The binder covers a mostly helical surface of a bacterial beta-ketoacyl-ACP reductase, an enzyme of fatty acid synthesis. A stretch rich in alanine and glycine runs across this surface, with larger hydrophobic and charged side chains around it. The starting design, a 94-residue minibinder, lays two helices against it.

Target sequence: MTENHQVVLITGASRGLGRHLALGFARPGYRVAVHYGSRSGEAEEAAAAIRKHGGEALTLSADFAEPAQVEEMVRRILEIWGGIHILINNAAMIRDAPAVSMPEKDWDAVMDVDLSGPFHAMRAVSGPMREQGGGEIINMVSISGVRGSRGQANYAAAKAALIGLTKSAAREWGKYHIRVNAVCPGFMETDMTRSVPEEVRSLALGQSCLSGFCDPGDLVRFVRALVRMRTVTGQVFHLDSRII

Starting design: SAKERFMMFMLDFMLDYIDEQMRQAKESGMGDGDDDELEEYKEFLLKTAVRALKKLLRNYKEWKGEDDSEDSREEDERLMRRLERRLRRRLARY

In silico complex, binder last:
Amino acid sequence: MTENHQVVLITGASRGLGRHLALGFARPGYRVAVHYGSRSGEAEEAAAAIRKHGGEALTLSADFAEPAQVEEMVRRILEIWGGIHILINNAAMIRDAPAVSMPEKDWDAVMDVDLSGPFHAMRAVSGPMREQGGGEIINMVSISGVRGSRGQANYAAAKAALIGLTKSAAREWGKYHIRVNAVCPGFMETDMTRSVPEEVRSLALGQSCLSGFCDPGDLVRFVRALVRMRTVTGQVFHLDSRII
Amino acid sequence: SAKERFMMFMLDFMLDYIDEQMRQAKESGMGDGDDDELEEYKEFLLKTAVRALKKLLRNYKEWKGEDDSEDSREEDERLMRRLERRLRRRLARY
Repeated sequence: MTENHQVVLITGASRGLGRHLALGFARPGYRVAVHYGSRSGEAEEAAAAIRKHGGEALTLSADFAEPAQVEEMVRRILEIWGGIHILINNAAMIRDAPAVSMPEKDWDAVMDVDLSGPFHAMRAVSGPMREQGGGEIINMVSISGVRGSRGQANYAAAKAALIGLTKSAAREWGKYHIRVNAVCPGFMETDMTRSVPEEVRSLALGQSCLSGFCDPGDLVRFVRALVRMRTVTGQVFHLDSRII
Repeated sequence: SAKERFMMFMLDFMLDYIDEQMRQAKESGMGDGDDDELEEYKEFLLKTAVRALKKLLRNYKEWKGEDDSEDSREEDERLMRRLERRLRRRLARY
């Protein structure tokens, strides 16, 4: 019987911020489920790095637009590890296009992944967390430096809705000792931001009260502290030096 | 109902979304020389907010195990029309 192990599910954990978060739990006492969409090689690299640092890891694929796949992923984790203690919703899809020309399918794809996916994941872990006597859910709600155009409106809608879901779930599940919080990271140098125009990057720096971008190390340290703060729920944390 | 309360709570966040997107659009000069551009953007924001609320409603119903009866669908349609009217009213301020 594996006592005191904390099972952490991180969605979109094969690269970028999700990988940083996954590696932040790469230590004894944690079992990390590395979720990925299509990048199995990168997910296995993350899992190997976690094991090298004394943690346990496995990789799972799920299309976050498909509720049945999200539930199957959770069920598999429960079969292997017997519980889920921490859910970090980080998977995200961004489709940029001018407002009047954006295909309807791109609206649906963003909403399916960025809003419905986290909803399905929260639902899927809520039962196990109740049975365990509690749990921690963290919704990553912004990559605000990724966009420089009105094409971000669909992502912004998903972000706004996810903040509402965070607060709604925190209210409903607090009695079960399930804490639900949102974390809004500032602009970060990631694979997703590597292709943004220099003017977008310069704007983010110009809006910052401190020099430099959001430090993934600070974000990871904050998240690890947050999952242990038993009196904090329903909150939105901006890890940014821009005034929000 | 609990469903109604949930959806009305989520509406507040969609109204905030509209306010923020309209603020950004006006700061960028949208509509200064072309009222059609602004009205097209408003319609886009409305469609986006409505689609988000529809997905939330579907996900909520699936989670709570609500039957997909004719009465339930009629209730949902009335609720969605009410939510859409509030979104339109907010957009009309701009």

All the structures and binding outcomes here are a model's predictions, and none is measured. Each mutant is made from the running best, initially the starting design, and compared with it. Mutations are always in the binder, and any residue numbered 99 or above belongs to the target.

For M30W, R51N and W63Y together, predicted binding to the target is much lower. Originally, loop residue M30 rests on target R150, while on helix 2, R51 lies against W107 and forms a salt bridge with D108. W63 spreads over target F119, R123, E172 and W173. The mutant has no reliable pose from which to read new contacts. Asparagine lacks arginine's reach and charge, and tyrosine covers less area than tryptophan, but any of the three changes could be responsible.

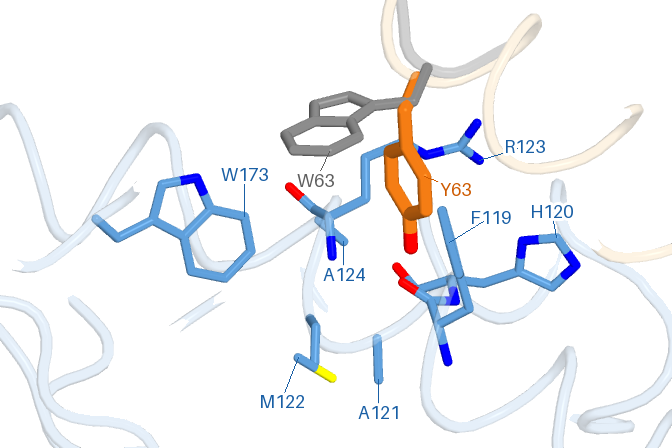
W63Y overlaid on the earlier pose near target F119, R123 and W173, with the old side chain gray, the new one orange and target residues blue. Here and below, any dashes link polar atoms that lie close in one sampled model; some don't hold up in repeat predictions, and the text doesn't count them.

The L56R, N59D form of the binder is predicted to grip the target far less tightly. On helix 2, L56 sits against target L115 and L165, and N59 hydrogen-bonds to S116 while touching F119. The model cannot place the mutant with confidence. Both mutations bring charge to a largely hydrophobic patch, where giving up water is probably costly.

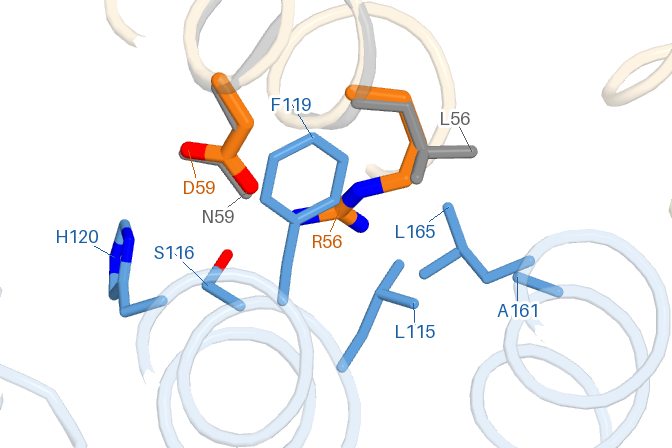
L56R and N59D overlaid on the earlier pose near target L115, S116, F119 and L165.

Should the binder carry M10W, F44V and A52N, its predicted affinity will fall steeply. M10, on helix 1, lies on target A161 and G164. On helix 2, F44 meets A99, W107 and A153, and A52 grazes M111 and L115. No dependable pose emerges. Tryptophan may crowd the target helix, valine may leave a gap, and asparagine may be too polar for its neighbours.

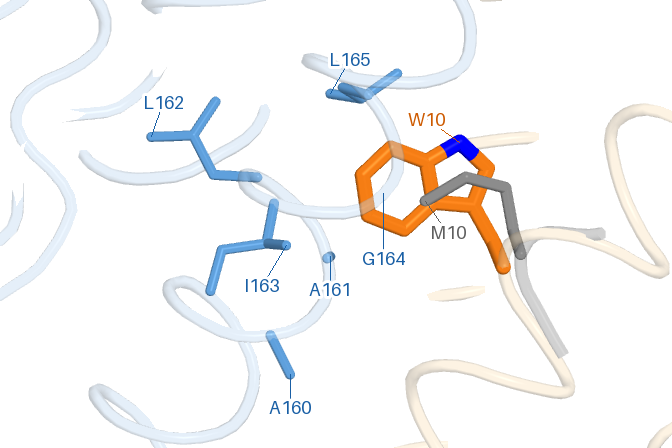
M10W overlaid on the earlier pose near target A161, G164 and L165.

Per the model, Q24E probably lowers affinity for the target by a wide margin. Q24, on helix 1, hydrogen-bonds to target Q152, and the mutant's placement is uncertain. Glutamate keeps glutamine's shape but adds charge and cannot donate a hydrogen bond. That one contact hardly explains so large a drop.

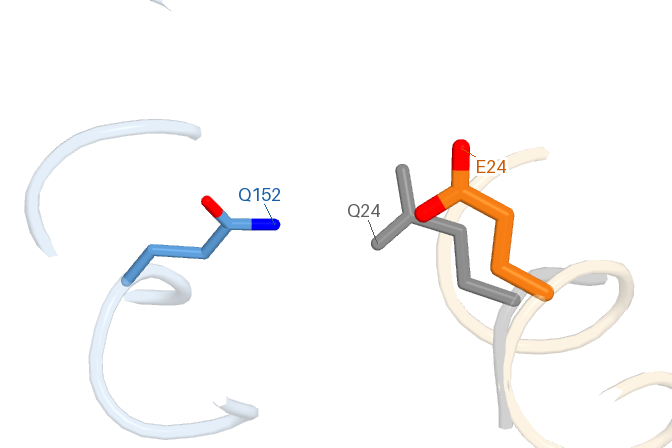
Q24E overlaid on the earlier pose beside target Q152.

Carrying Y41Q and K47I, the binder is expected to attach much less firmly. These helix 2 residues lie against target R150 and W107 respectively, and the model finds no convincing pose once they change. An aromatic ring can stack on arginine, and a lysine can stretch along tryptophan. The replacements may do these jobs poorly, though their effects cannot be separated. The starting design remains the running best.

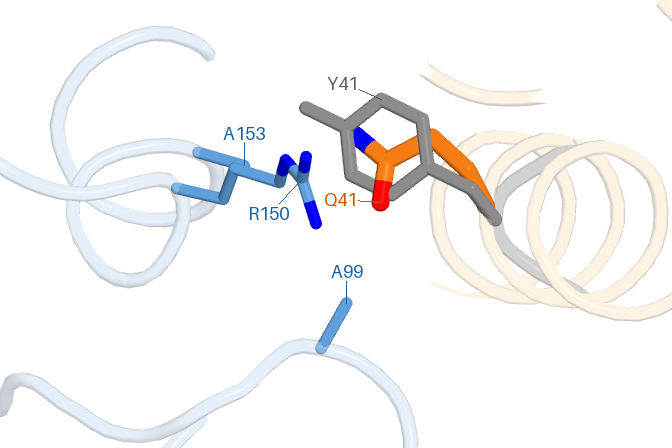
Y41Q overlaid on the earlier pose near target A99, R150 and A153.

Next to the running best, the Y17F variant is predicted to bind better. Y17, on helix 1, covers target A153, A156 and A157 and hydrogen-bonds to the backbone of A153. Phenylalanine gives up that bond but covers the same alanines. Nearby, binder M10 picks up target L165 as binder L56 loses it. The ring seems to be what matters on this nonpolar surface, and the hydroxyl may cost more to bury than its bond repays. Y17F is carried forward.

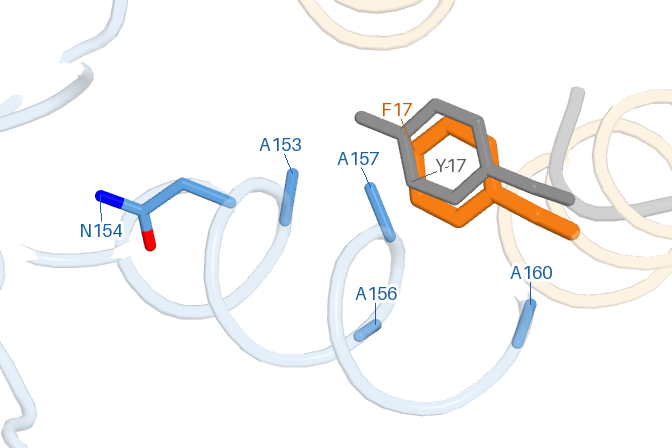
Y17F against target A153, A156 and A157.

For F9Y with M14R, computed binding is far lower. On helix 1, F9 contacts target G164, K167, S168 and R171, and M14 covers A160 and A161. The mutant cannot be placed reliably. Arginine is the likelier culprit, since alanines offer its charge no partner, but the added hydroxyl at position 9 may contribute.

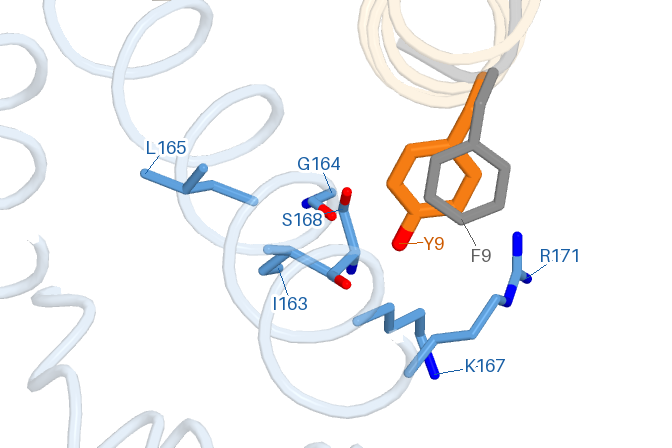
F9Y overlaid on the earlier pose near target G164, K167, S168 and R171.

The R23D form grips the target about as tightly, by the model's estimate. Neither side chain makes a lasting target contact from this spot on helix 1, which probably explains why reversing the charge matters so little. Binder F9 slips off target G164 without apparent cost. The running best keeps R23.

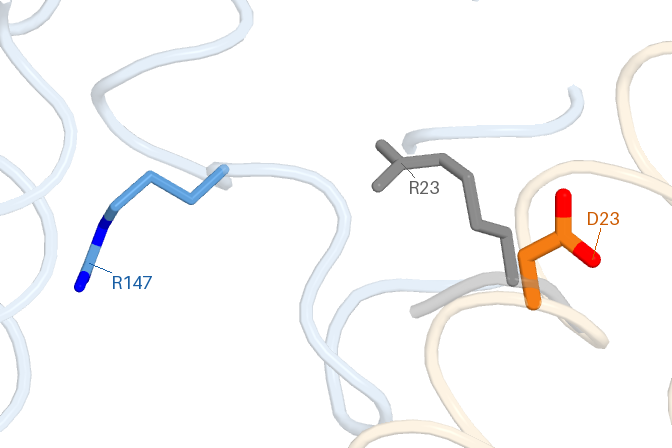
R23D with target R147.

Should the binder carry M10Y, E40V and Y41D, its affinity is expected to fall sharply. M10 fits against target A161, G164 and L165, whereas E40 and Y41 on helix 2 only brush R150 and S149 respectively. There is no trustworthy new pose. As with M10W, a rigid ring may fit badly where flexible methionine lies close to the target backbone, although neither substitution is tested alone.

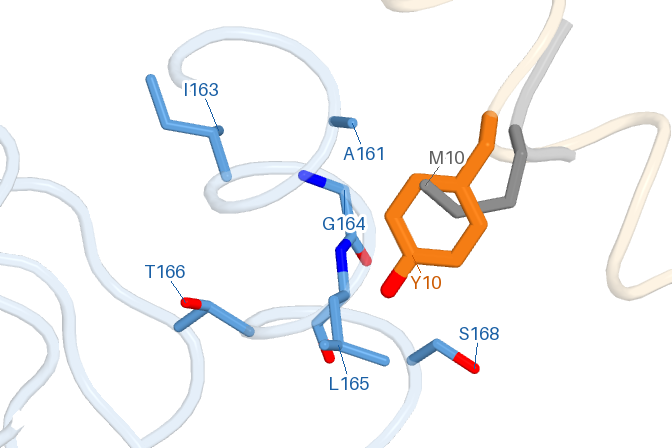
M10Y overlaid on the earlier pose near target A161, G164 and L165.

Per the model, combining M10T, F17K and F44N probably lowers affinity a great deal. The original residues supply hydrophobic contact on both helices: M10 around target G164, F17 on the alanines, and F44 on W107 and A153. All become polar or charged, and no clear pose survives. The loss plausibly reflects poorer cover of the nonpolar surface.

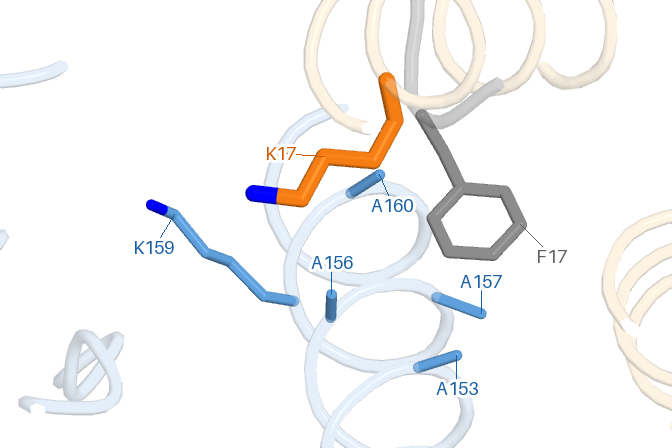
F17K overlaid on the earlier pose near target A153, A156 and A157.

Carrying L56F and N59Q, the binder will attach far less firmly, according to the prediction. L56 touches target L115, and N59 still bonds to S116 beside F119. The mutant's pose is too uncertain to show what replaces these contacts. Both side chains grow, so crowding is possible, and the longer amide may miss the serine.

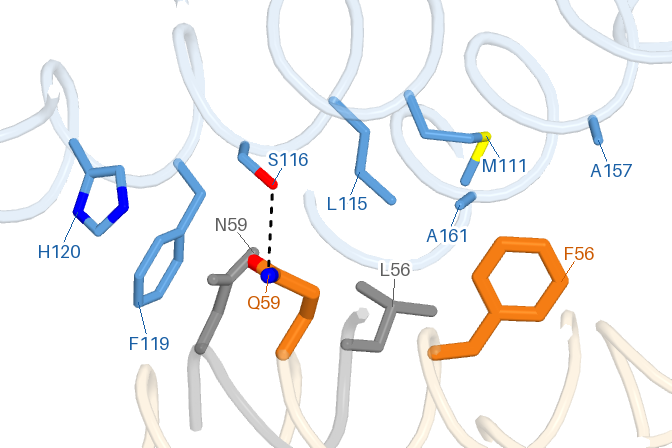
N59Q and L56F near target L115, S116 and F119.

Next to the running best, the variant with Y41Q, L45I and E62V binds much worse in the model. These helix 2 positions start with only glancing contacts: Y41 with target S149, L45 with A153, and E62 with H120 and R123. Afterwards Q41 and I45 hold no steady contact, and V62 just grazes R123. Binder E20 gains target V146 and R147, and binder S28 bonds to R150, so added contacts need not mean a better prediction. The small losses do not explain the size of the drop.

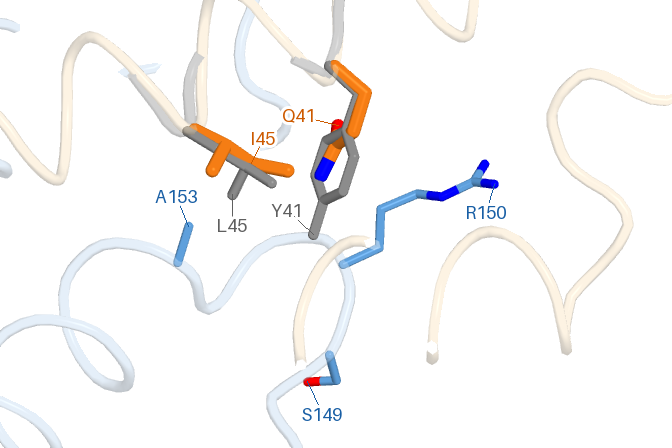
Y41Q and L45I near target S149, R150 and A153.

For F17M, predicted binding is much lower. The ring that covers target A153, A156 and A157 becomes a flexible chain, and the model no longer settles on a pose. Methionine is hydrophobic too, so this single mutation suggests that the alanines need the broad, rigid face that phenylalanine and tyrosine share.

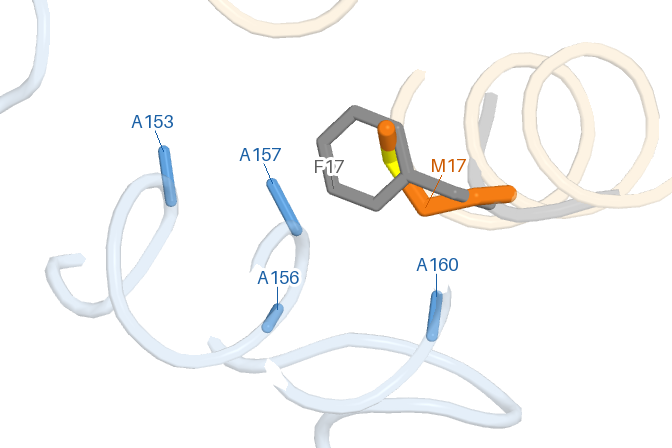
F17M near target A153, A156, A157 and A160.

The F17V, F44D form is predicted to grip the target far less tightly. It loses the ring on the target's alanines and the ring against W107 and A153, and its pose is unresolved. Valine is probably too short, consistent with the need for a ring at 17, while aspartate puts charge against nonpolar neighbours. Either could account for the result.

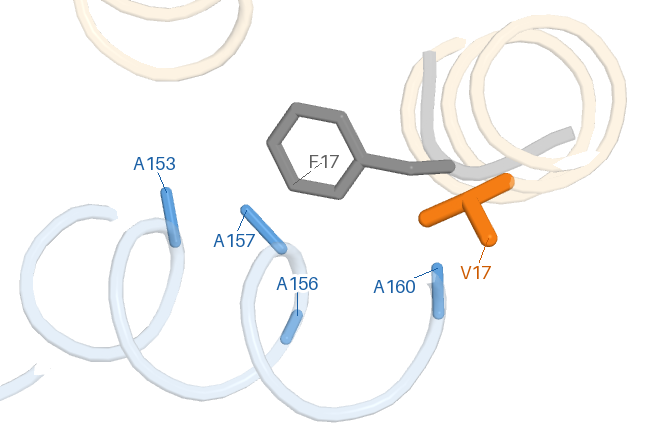
F17V overlaid on the earlier pose near target A153, A156 and A157.

Should the binder carry Q24E, S28A and N59I, its predicted affinity will rise. Q24 has no steady contact in the running best, whereas E24 forms a salt bridge with target R147. Position 28 on helix 1 has no steady contact before or after. I59 gives up the hydrogen bond to target S116, keeps F119 and adds L115, a hydrophobic pocket that plausibly suits it better than aspartate or glutamine. Binder L56 gains target A161, and E62 gains F119 and a hydrogen bond to H120, while F9 loses G164 and S168 and M10 loses A161.

Q24E alone is strongly unfavourable in the starting design, so its effect may depend on context, or its companions may outweigh it. None of the three can take sole credit, and all are carried forward.

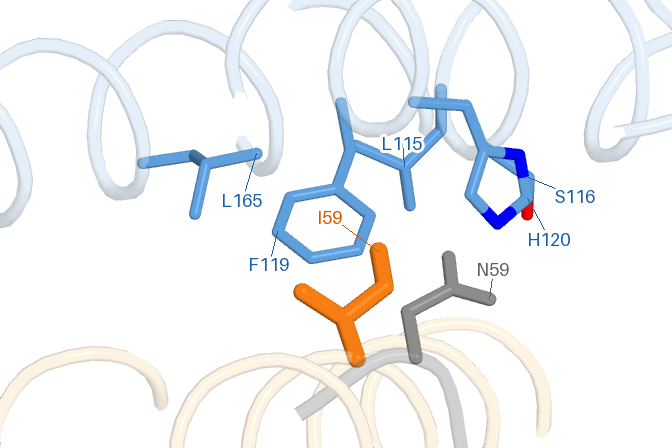
N59I near target L115, S116 and F119.

Per the model, M10A with Y41M and F44L probably reduces affinity greatly. A10 loses the contact M10 makes with target G164. M41 still rests on R150 as tyrosine does, but L44 only skims R150 and A153, where F44 presses on A99 and A153. Binder W63 also loses target L165 and a hydrogen bond to E172. The smaller side chains at 10 and 44 seem to leave the interface underfilled.

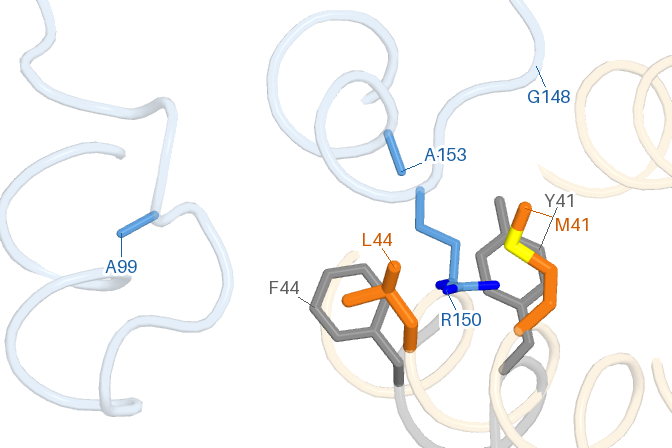
F44L and Y41M near target A99, R150 and A153.

Carrying A52T and K55V, the binder is expected to attach more firmly. On helix 2, A52 lightly touches target W107 and M111, while T52 lightly touches M111, L115, A157 and A161. V55 surrenders lysine's salt bridge with target D112, keeps M111 and adds L115. Binder E62 also gains a backbone hydrogen bond with R123. Closer nonpolar packing may outweigh the salt bridge, since such bridges often contribute little when exposed to water. Neither mutation is isolated, and both join the running best.

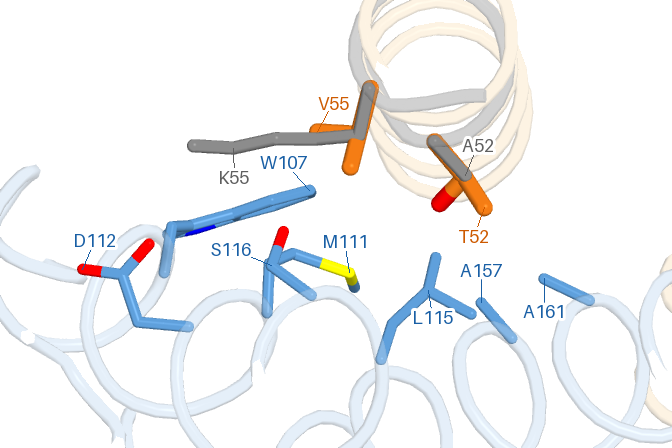
K55V and A52T near target M111, D112, L115 and A161.

Next to the running best, the E20V variant is predicted to bind about equally well. Neither residue holds a steady target contact from this position on helix 1, so valine seems to have nothing to pack against. Binder F44 loses target W107 with little effect, and E20 stays.

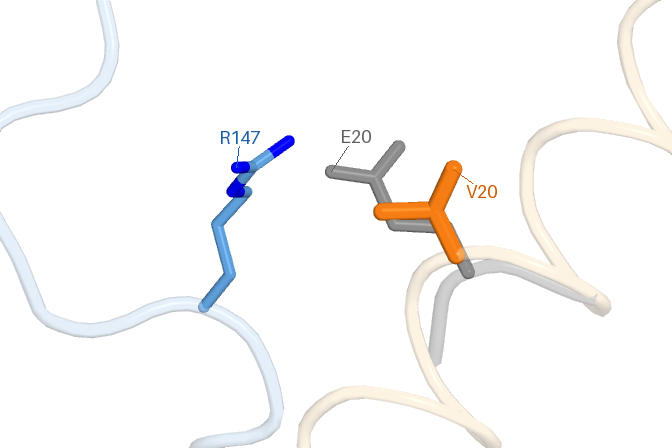
E20V with target R147.

The best design overall carries Y17F, Q24E, S28A, A52T, K55V and N59I. It is predicted to bind far better than the starting design, and the model is confident in its interface.

Final design: SAKERFMMFMLDFMLDFIDEQMREAKEAGMGDGDDDELEEYKEFLLKTAVRTLKVLLRIYKEWKGEDDSEDSREEDERLMRRLERRLRRRLARY

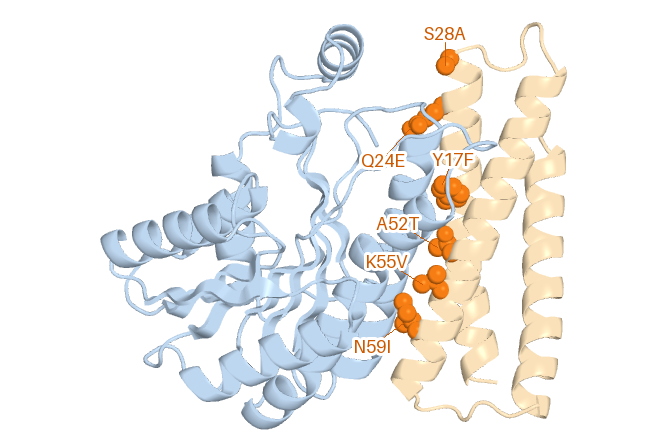
The final complex, with the target pale blue, the binder pale orange and side chains that differ from the start as orange spheres.

The predictions favor a binder that covers this target's nonpolar centre closely. The clearest preference is for an aromatic ring at binder position 17 over target A153, A156 and A157, with phenylalanine ahead of tyrosine and methionine far behind. Binder M10, F13 and M14 extend that cover from target A160 to G164. On helix 2, the favored design keeps F44 against target A99, W107 and A153, and the broad ring of W63 against F119 and W173. Between them, aliphatic V55, L56 and I59 gather around target L115, with a small threonine at 52. Evidence for these other positions comes from modelled contacts and combined mutations, so it is less certain.

Charges sit at the rim, where binder E24 pairs with target R147, R51 with E104 and D108, and K64 with E172, though E24 is favored only in combination. Positions 20 and 23 each tolerate the substitution tried. The predictions argue against bringing charge into the hydrophobic centre, shrinking the rings at 17 and 44, or forcing larger rings into 10 and 56. They also suggest that a hydrogen bond or salt bridge can be worth giving up when a nonpolar side chain fits the site well.